# A helical minibinder against a GreA/GreB C-terminal domain

The target, a Bacteroidota protein containing a transcription elongation factor GreA/GreB C-terminal domain: MITETQLILCKSDFELLKRHVQNIRHAATVEGRTAARLAAELEQSNIVEDAQEMPADVIRLYSRVTIDFTEKGQTLHIQLVPPSQANLSQNRISILTPLGMALIGYRQGQTISWEMPAGKKTVYIKEVGNEGV

The starting binder, of 76 residues: NNDEEFQKQMKEVEKLRKEFERLAKELIEKMKAKGKSTEEVEKAEDEVDLLRMAMGPSIRIAKEAIKILKKLLKKQ

Backbone model:
Amino acid sequence: MITETQLILCKSDFELLKRHVQNIRHAATVEGRTAARLAAELEQSNIVEDAQEMPADVIRLYSRVTIDFTEKGQTLHIQLVPPSQANLSQNRISILTPLGMALIGYRQGQTISWEMPAGKKTVYIKEVGNEGV
Amino acid sequence: NNDEEFQKQMKEVEKLRKEFERLAKELIEKMKAKGKSTEEVEKAEDEVDLLRMAMGPSIRIAKEAIKILKKLLKKQ
């Protein structure tokens, strides 16, 4: 159960996430709770040293991702980016946001759930594009 | 020194998140008051949830999220 999902991360993404998580994981916020969960997942992650060997269907920095909110049927198209490049109107989402941290390292076809104040959110990863990454 | 700057940033982010939540509540209440369908209200709630999840600890992005919410309110 605990080891059923193993994140796949290139080394640079792993190092970036680890630093960020250390800074915020104790906050009583959605960010803090997401970071705490990610911290646990990072400890058991599969780190790929050569980024060229990352599987094509794994979400990483700069991935273009199509996600479905399974209960409502809504589809979103986003790109994960560094914080400095984030732009909500262009659907460019920082890798260090709750949404980015929840998605990074997962694969196309997986379903992710996390807790929000209004209830549990479930997201299905419909498509991952890593062309040009 | 970096700890002090980080704490100042987090306090400002929290202030902006409180404003975001106030506006989000106002948006949903306004839509219901205008007789919007359950489907329309739920779609707006999902959009608000997306913004909440995409906001993060950035003052700049939190302000963008608030601006988006204000535009949605103006359209109602």

The site combined a hydrophobic patch (target Phe69, Leu76, Ile93, Leu99, Trp114 and Met116) with a loop around target Leu88. Binder helix 2 lay across the patch, helix 3 met the loop, and Arg17 in helix 1 paired with target Glu31. All structures and binding effects here were computed, and none was measured. Each mutant was built on, and compared with, the best binder so far, called the template.

## Around the Leu88 loop

Ile61→Ala made the binder far less likely to bind, by the model. The helix 3 isoleucine had rested against target Ala86 and Leu88, and with alanine no reliable complex emerged. Its branched hydrocarbon probably anchored the loop in a way a methyl group could not.

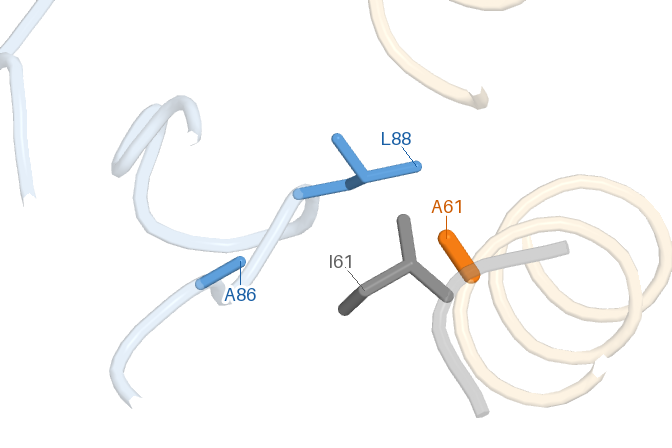
Ile61→Ala by target Ala86 and Leu88, with the old side chain gray, the new one orange and target residues blue. Here and below, any dashes link polar atoms that lie close in one sampled model; the text goes by what most predictions agree on, which may be fewer bonds.

Ala54→Ile, in helix 2, left predicted binding essentially unchanged. Isoleucine kept alanine's contact with target Ile93 and also reached Leu88, but binder Glu64 lost its hydrogen bond to that leucine's backbone and Ile68 lost touch with it. Gains and losses may have cancelled.

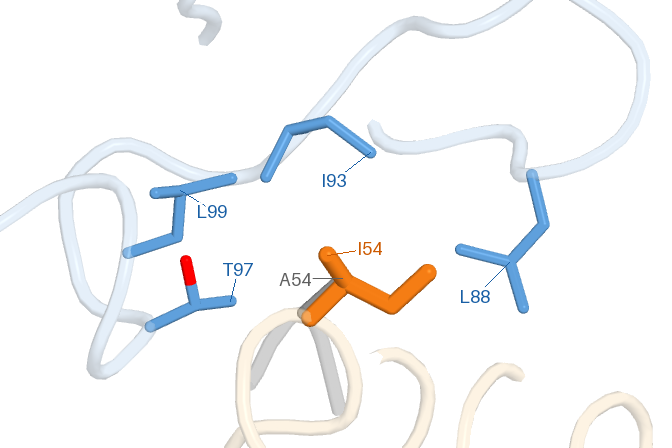
Ala54→Ile among target Leu88, Ile93, Thr97 and Leu99.

Glu64→Gln improved predicted binding and became the template. Like glutamate, this helix 3 glutamine lay against target Leu88 and hydrogen-bonded to its backbone, but it added a bond to Asn87. A neutral amide can both donate and accept hydrogen bonds, which plausibly suited the loop better than a carboxylate.

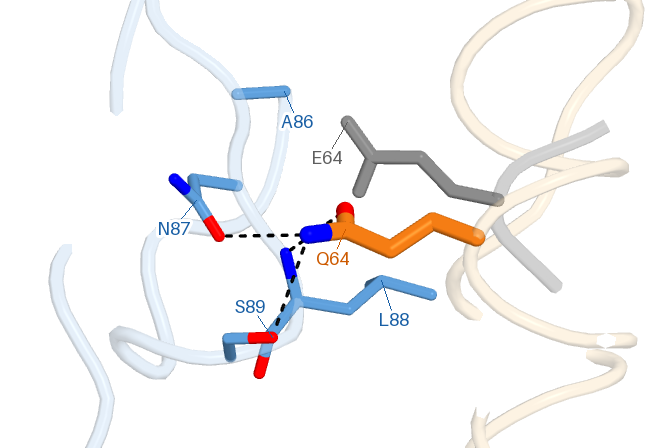
Glu64→Gln beside target Asn87, Leu88 and Ser89.

Gln64→Tyr brought a large predicted loss. The ring still touched target Leu88, but the hydrogen bonds to the loop vanished, as did binder Ile68's contact with Leu88. Aromatic bulk was apparently a poor substitute for a well-placed amide.

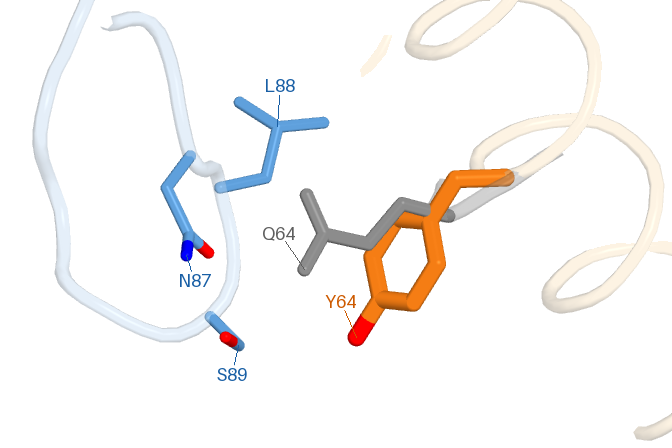
Gln64→Tyr next to target Asn87, Leu88 and Ser89.

## Helix 2 and the hydrophobic patch

Asp46→Gln made no real difference to predicted binding. Aspartate had only grazed target Phe69, Gln74 and Lys121, whereas the longer glutamine leaned on Lys72 and Gln74. Such contacts along a polar rim were probably worth little.

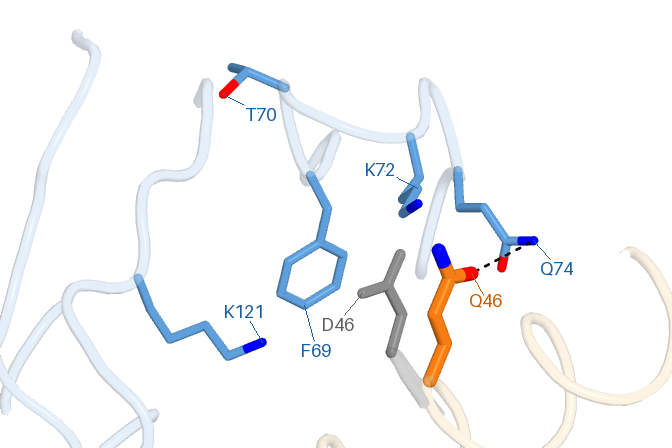
Asp46→Gln near target Phe69, Lys72, Gln74 and Lys121.

With Lys43→His, the binder was about as likely to bind as before, by the model. Lysine had brushed target Gln74, and histidine settled against it and formed a hydrogen bond. At the edge of an interface, water competes for such bonds, which may explain the lack of benefit.

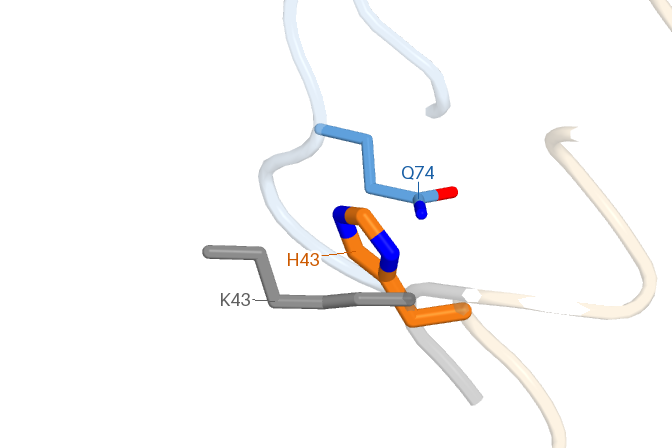
Lys43→His beside target Gln74.

Lys43→Pro, Leu50→Phe and Met53→Phe together left predicted binding level. Phe50 exchanged leucine's contact with target Phe69 for Leu76, Ile78, Ile93 and Leu99. Phe53 kept methionine's contacts with target Pro98, Leu99 and Met116, including the backbone hydrogen bond to Leu99, and added Val30. Pro43 only skimmed target Gln74. Proline strains helices and might have offset the fuller packing, but the effects could not be separated.

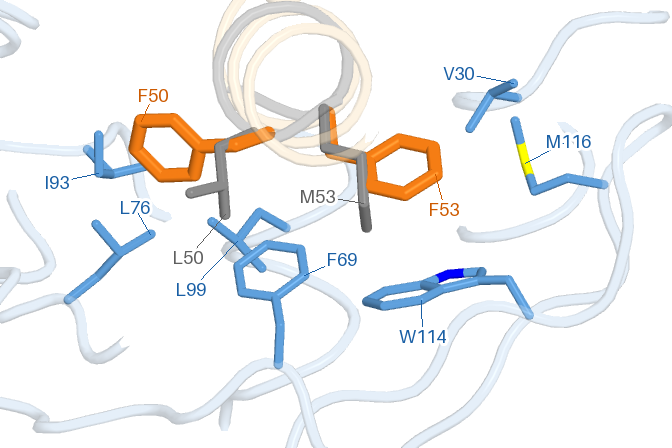
Met53→Phe and Leu50→Phe amid target Val30, Phe69, Leu76, Ile93, Leu99 and Met116.

The Asp49→Trp mutant was expected to be a stronger binder and took over as the template. Aspartate had formed a salt bridge with target Lys121; the indole instead lay against Trp114, Met116 and Pro117. Covering this nonpolar surface probably repaid more than the ion pair had.

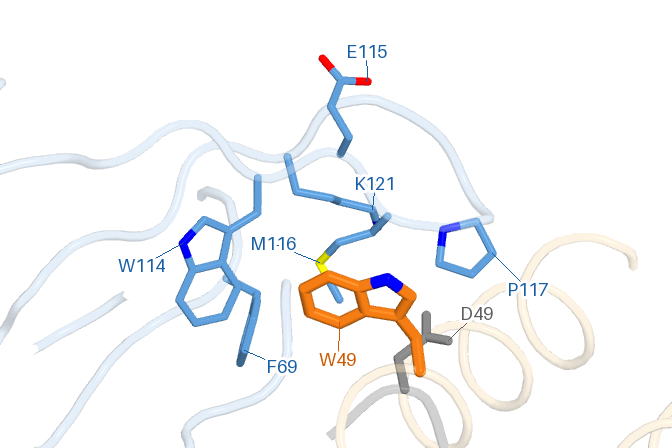
Asp49→Trp by target Trp114, Met116, Pro117 and Lys121.

Leu50→Phe with Pro57→Glu gave a predicted gain, and both were carried forward. Position 50 moved from target Phe69 and Met116 to Leu76, Ile78, Ile93 and Leu99, while binder Trp49 shifted toward Phe69. Position 57, in the loop after helix 2, stayed in marginal contact with target Glu31. Better filling of the patch was an attractive explanation, but Phe50 was never tested alone, and its earlier combination had been neutral.

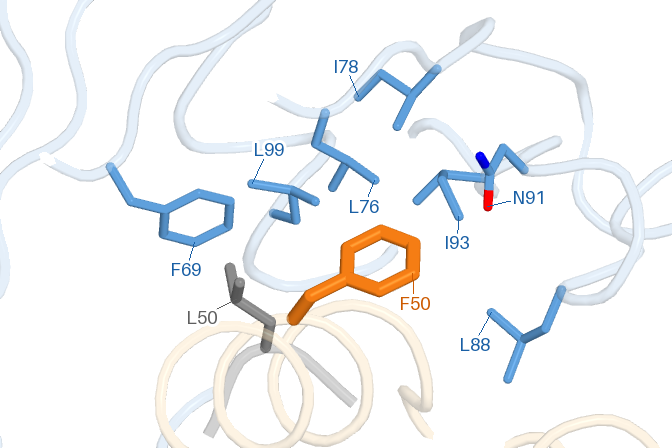
Leu50→Phe among target Phe69, Leu76, Ile78, Ile93 and Leu99.

## Helix 1 and the margins

Predicted binding fell with Arg17→Asp, Glu39→Leu and Gln64→Tyr. Asp17 gave up the salt bridge to target Glu31, and Leu39 in helix 2 picked up target Lys72. Tyr64 touched target Leu88 and Ser89 but again lacked glutamine's hydrogen bonds. Its earlier showing made the tyrosine a likely contributor, so the salt bridge's value remained unclear.

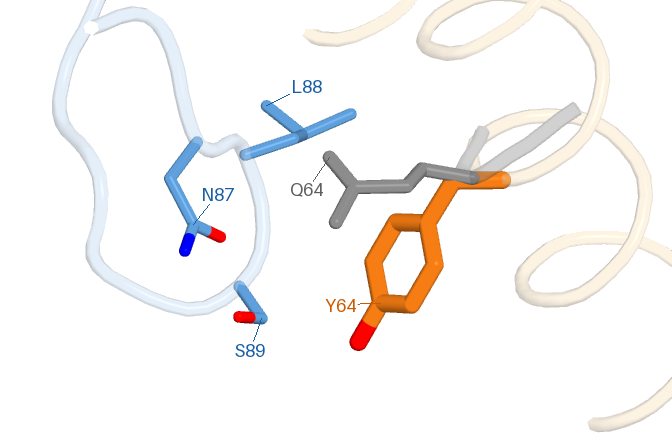
Gln64→Tyr alongside target Asn87, Leu88 and Ser89.

Phe6→Tyr and Gln9→His in helix 1, with Val48→Ala in helix 2, made binding more likely, by the model, and this mutant became the template. None of these positions touched the target consistently, before or after. Binder Trp49 regained target Met116 and Pro117, and Asp46 moved from target Phe69 and Gln74 to Met116. The helices may have settled differently, but direct contacts did not explain the gain.

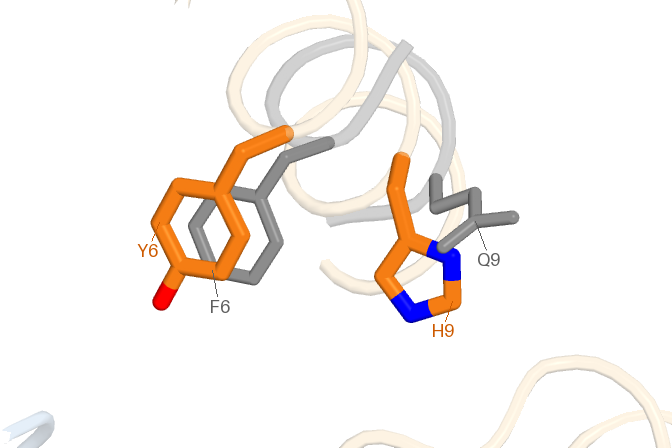
Phe6→Tyr and Gln9→His, with no target residue near enough to be drawn.

Glu39→Trp, Glu45→Lys and Gly56→Tyr sharply reduced predicted binding. Trp39 reached target Lys72, while Lys45 abandoned glutamate's contact with Pro117. The loop glycine had sat lightly by target Glu31, Thr97 and Pro98; tyrosine pressed against His20, Leu96 and Thr97. Binder Trp49 also lost target Met116 and Pro117. A ring in that tight turn might have displaced helix 2, though it could not be blamed alone.

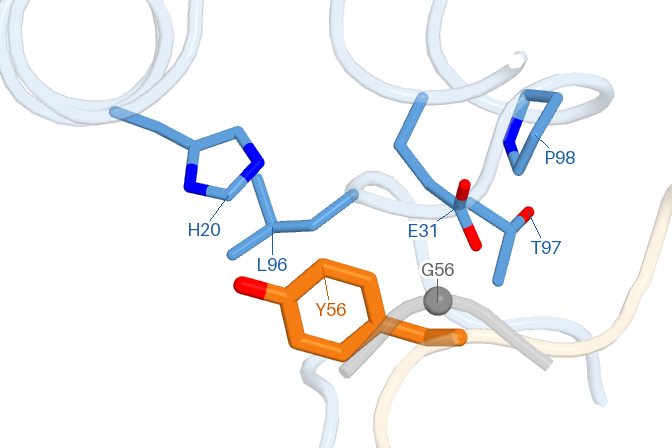
Gly56→Tyr near target His20, Glu31, Leu96, Thr97 and Pro98.

The reversion Trp49→Asp was expected to be a weaker binder. Aspartate recovered the salt bridge to target Lys121 and still touched Met116, but gave up Trp114, Pro117 and a hydrogen bond to the Glu115 backbone. Exchanges in both directions thus favored the indole.

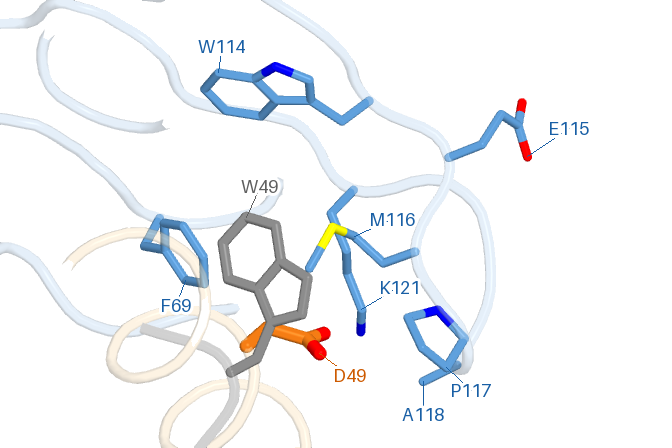
Trp49→Asp by target Trp114, Glu115, Met116, Pro117 and Lys121.

Glu39→Trp alone had no appreciable effect on predicted binding. Glutamate had made no lasting contact, and tryptophan merely brushed target Lys72 and Gln74. The earlier triple mutant's loss therefore probably came from Lys45, Tyr56 or both.

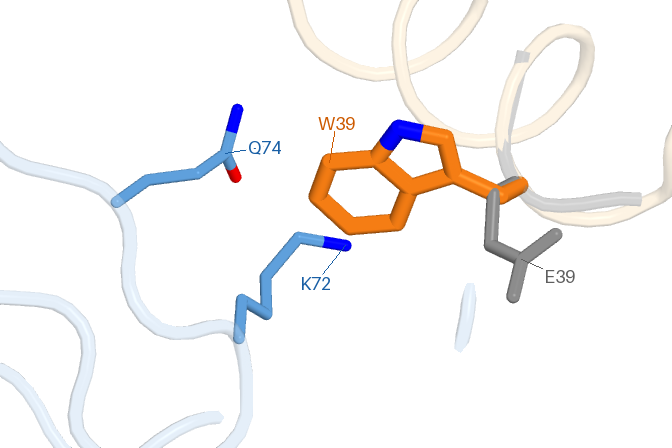
Glu39→Trp near target Lys72 and Gln74.

## Between the patch and the loop

Predicted binding held steady with Ala54→Gly. Without the methyl group, the contact with target Ile93 became faint; binder Leu51 gained target Leu88 as Ile68 lost it. The alanine seemed to contribute little.

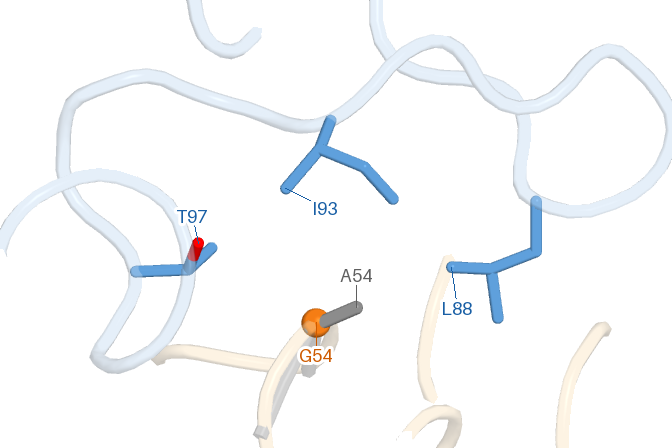
Ala54→Gly near target Leu88, Ile93 and Thr97.

Leu51→Trp with Ala54→Tyr was expected to be a much weaker binder. Trp51 turned a glancing contact with target Leu88 into a firm one, and Tyr54 added Leu88 and Leu99 to Ile93. Binder Gln64, however, lost a hydrogen bond it had made to target Ser89 in the template. The rings may have crowded the loop, but neither was tested separately.

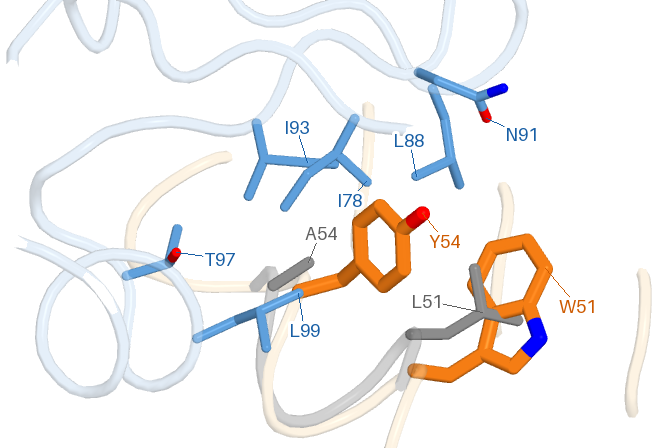
Ala54→Tyr and Leu51→Trp around target Leu88, Ile93 and Leu99.

Combining Trp49→Asp with Ile61→Lys produced a large predicted loss. The model could no longer place the binder reliably, so the fate of its contacts with target Trp114, Met116, Ala86 and Leu88 was unknown. Asp49 alone had cost less, suggesting that a charge was poorly tolerated in Ile61's nonpolar seat.

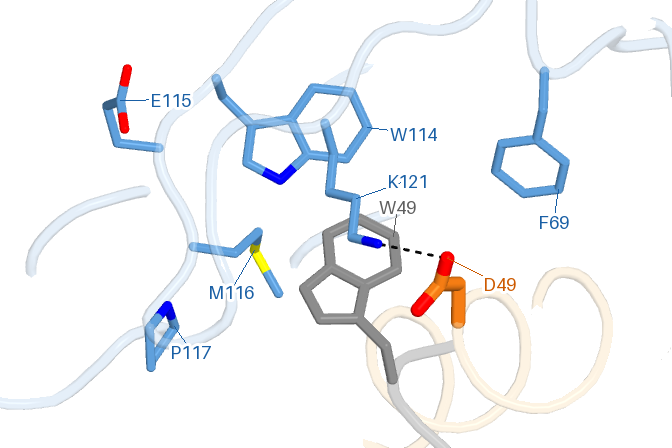
Trp49→Asp beside target Trp114, Met116, Pro117 and Lys121.

Arg17→Phe, Phe50→His and Arg52→Glu left the binder much less likely to bind, by the model, and shifted it on the target. Both arginines had formed salt bridges with target Glu31, and neither replacement held a contact. Phe50, which in this template lay against target Phe69, Leu76, Trp114 and Met116, gave way to a more polar ring that only grazed Leu88 and Asn91. Lost charge pairing and lost hydrophobic burial could each have contributed.

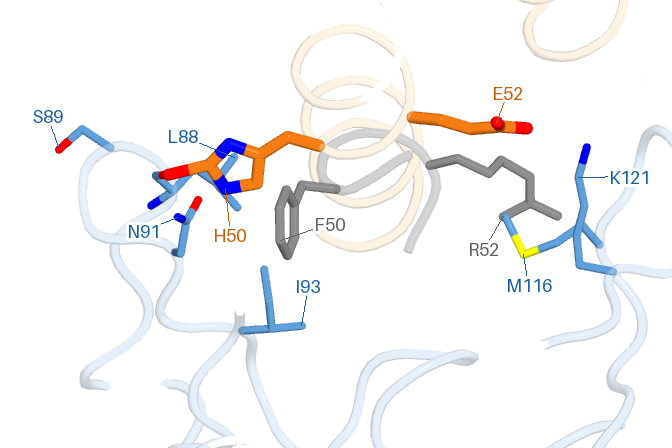
Phe50→His and Arg52→Glu, with the old binder laid onto the new pose, near target Leu88, Asn91, Ile93 and Met116.

Ala54→Lys left predicted binding about where it was. Lysine lay along target Leu88, Ile93 and Leu99, while binder Arg60 and Gln64 lost hydrogen bonds to target Ser84 and Ser89, respectively. Its flexible chain presumably offered hydrocarbon to the patch while letting the charge escape.

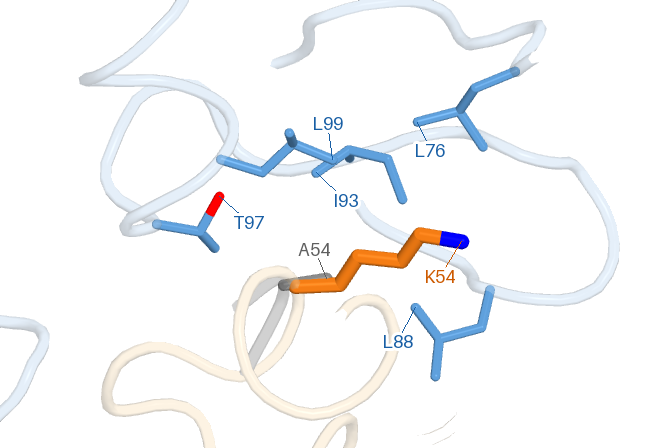
Ala54→Lys among target Leu88, Ile93 and Leu99.

## The whole interface

The best design carried Phe6→Tyr, Gln9→His, Val48→Ala, Asp49→Trp, Leu50→Phe, Pro57→Glu and Glu64→Gln. It was expected to be a far stronger binder than the starting design, and its interface was modelled with confidence.

Its sequence: NNDEEYQKHMKEVEKLRKEFERLAKELIEKMKAKGKSTEEVEKAEDEAWFLRMAMGESIRIAKQAIKILKKLLKKQ

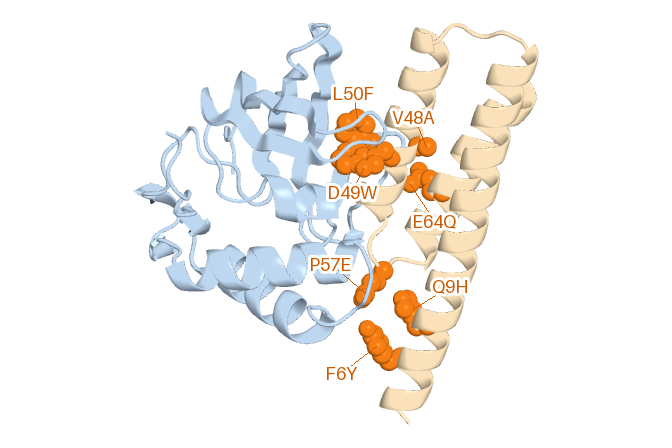
The final complex, with the target pale blue, the binder pale orange and side chains that differ from the start as orange spheres.

On helix 2, the predictions favored large hydrophobic side chains: tryptophan at binder position 49 over target Trp114, Met116 and Pro117 and, less certainly, phenylalanine at 50 toward Phe69 and Leu76. Binder Met53 sat against target Val30, Pro98 and Leu99, with a backbone hydrogen bond to Leu99. On helix 3, they favored isoleucine at 61 against target Ala86 and Leu88, and glutamine at 64 to hydrogen-bond with the loop, whose backbone also bonded to binder Arg60. Binder Arg17 and Arg52 complemented target Glu31, though neither was tested alone.

The substitutions tried singly at binder positions 39, 43, 46 and 54 were neutral, even when they added contacts. The predictions argued against alanine or lysine at 61, tyrosine at 64 and aspartate at 49. On the weaker evidence of combined mutations, they also disfavored paired aromatics at 51 and 54, tyrosine at 56 with lysine at 45, and histidine at 50 with both arginines facing target Glu31 removed.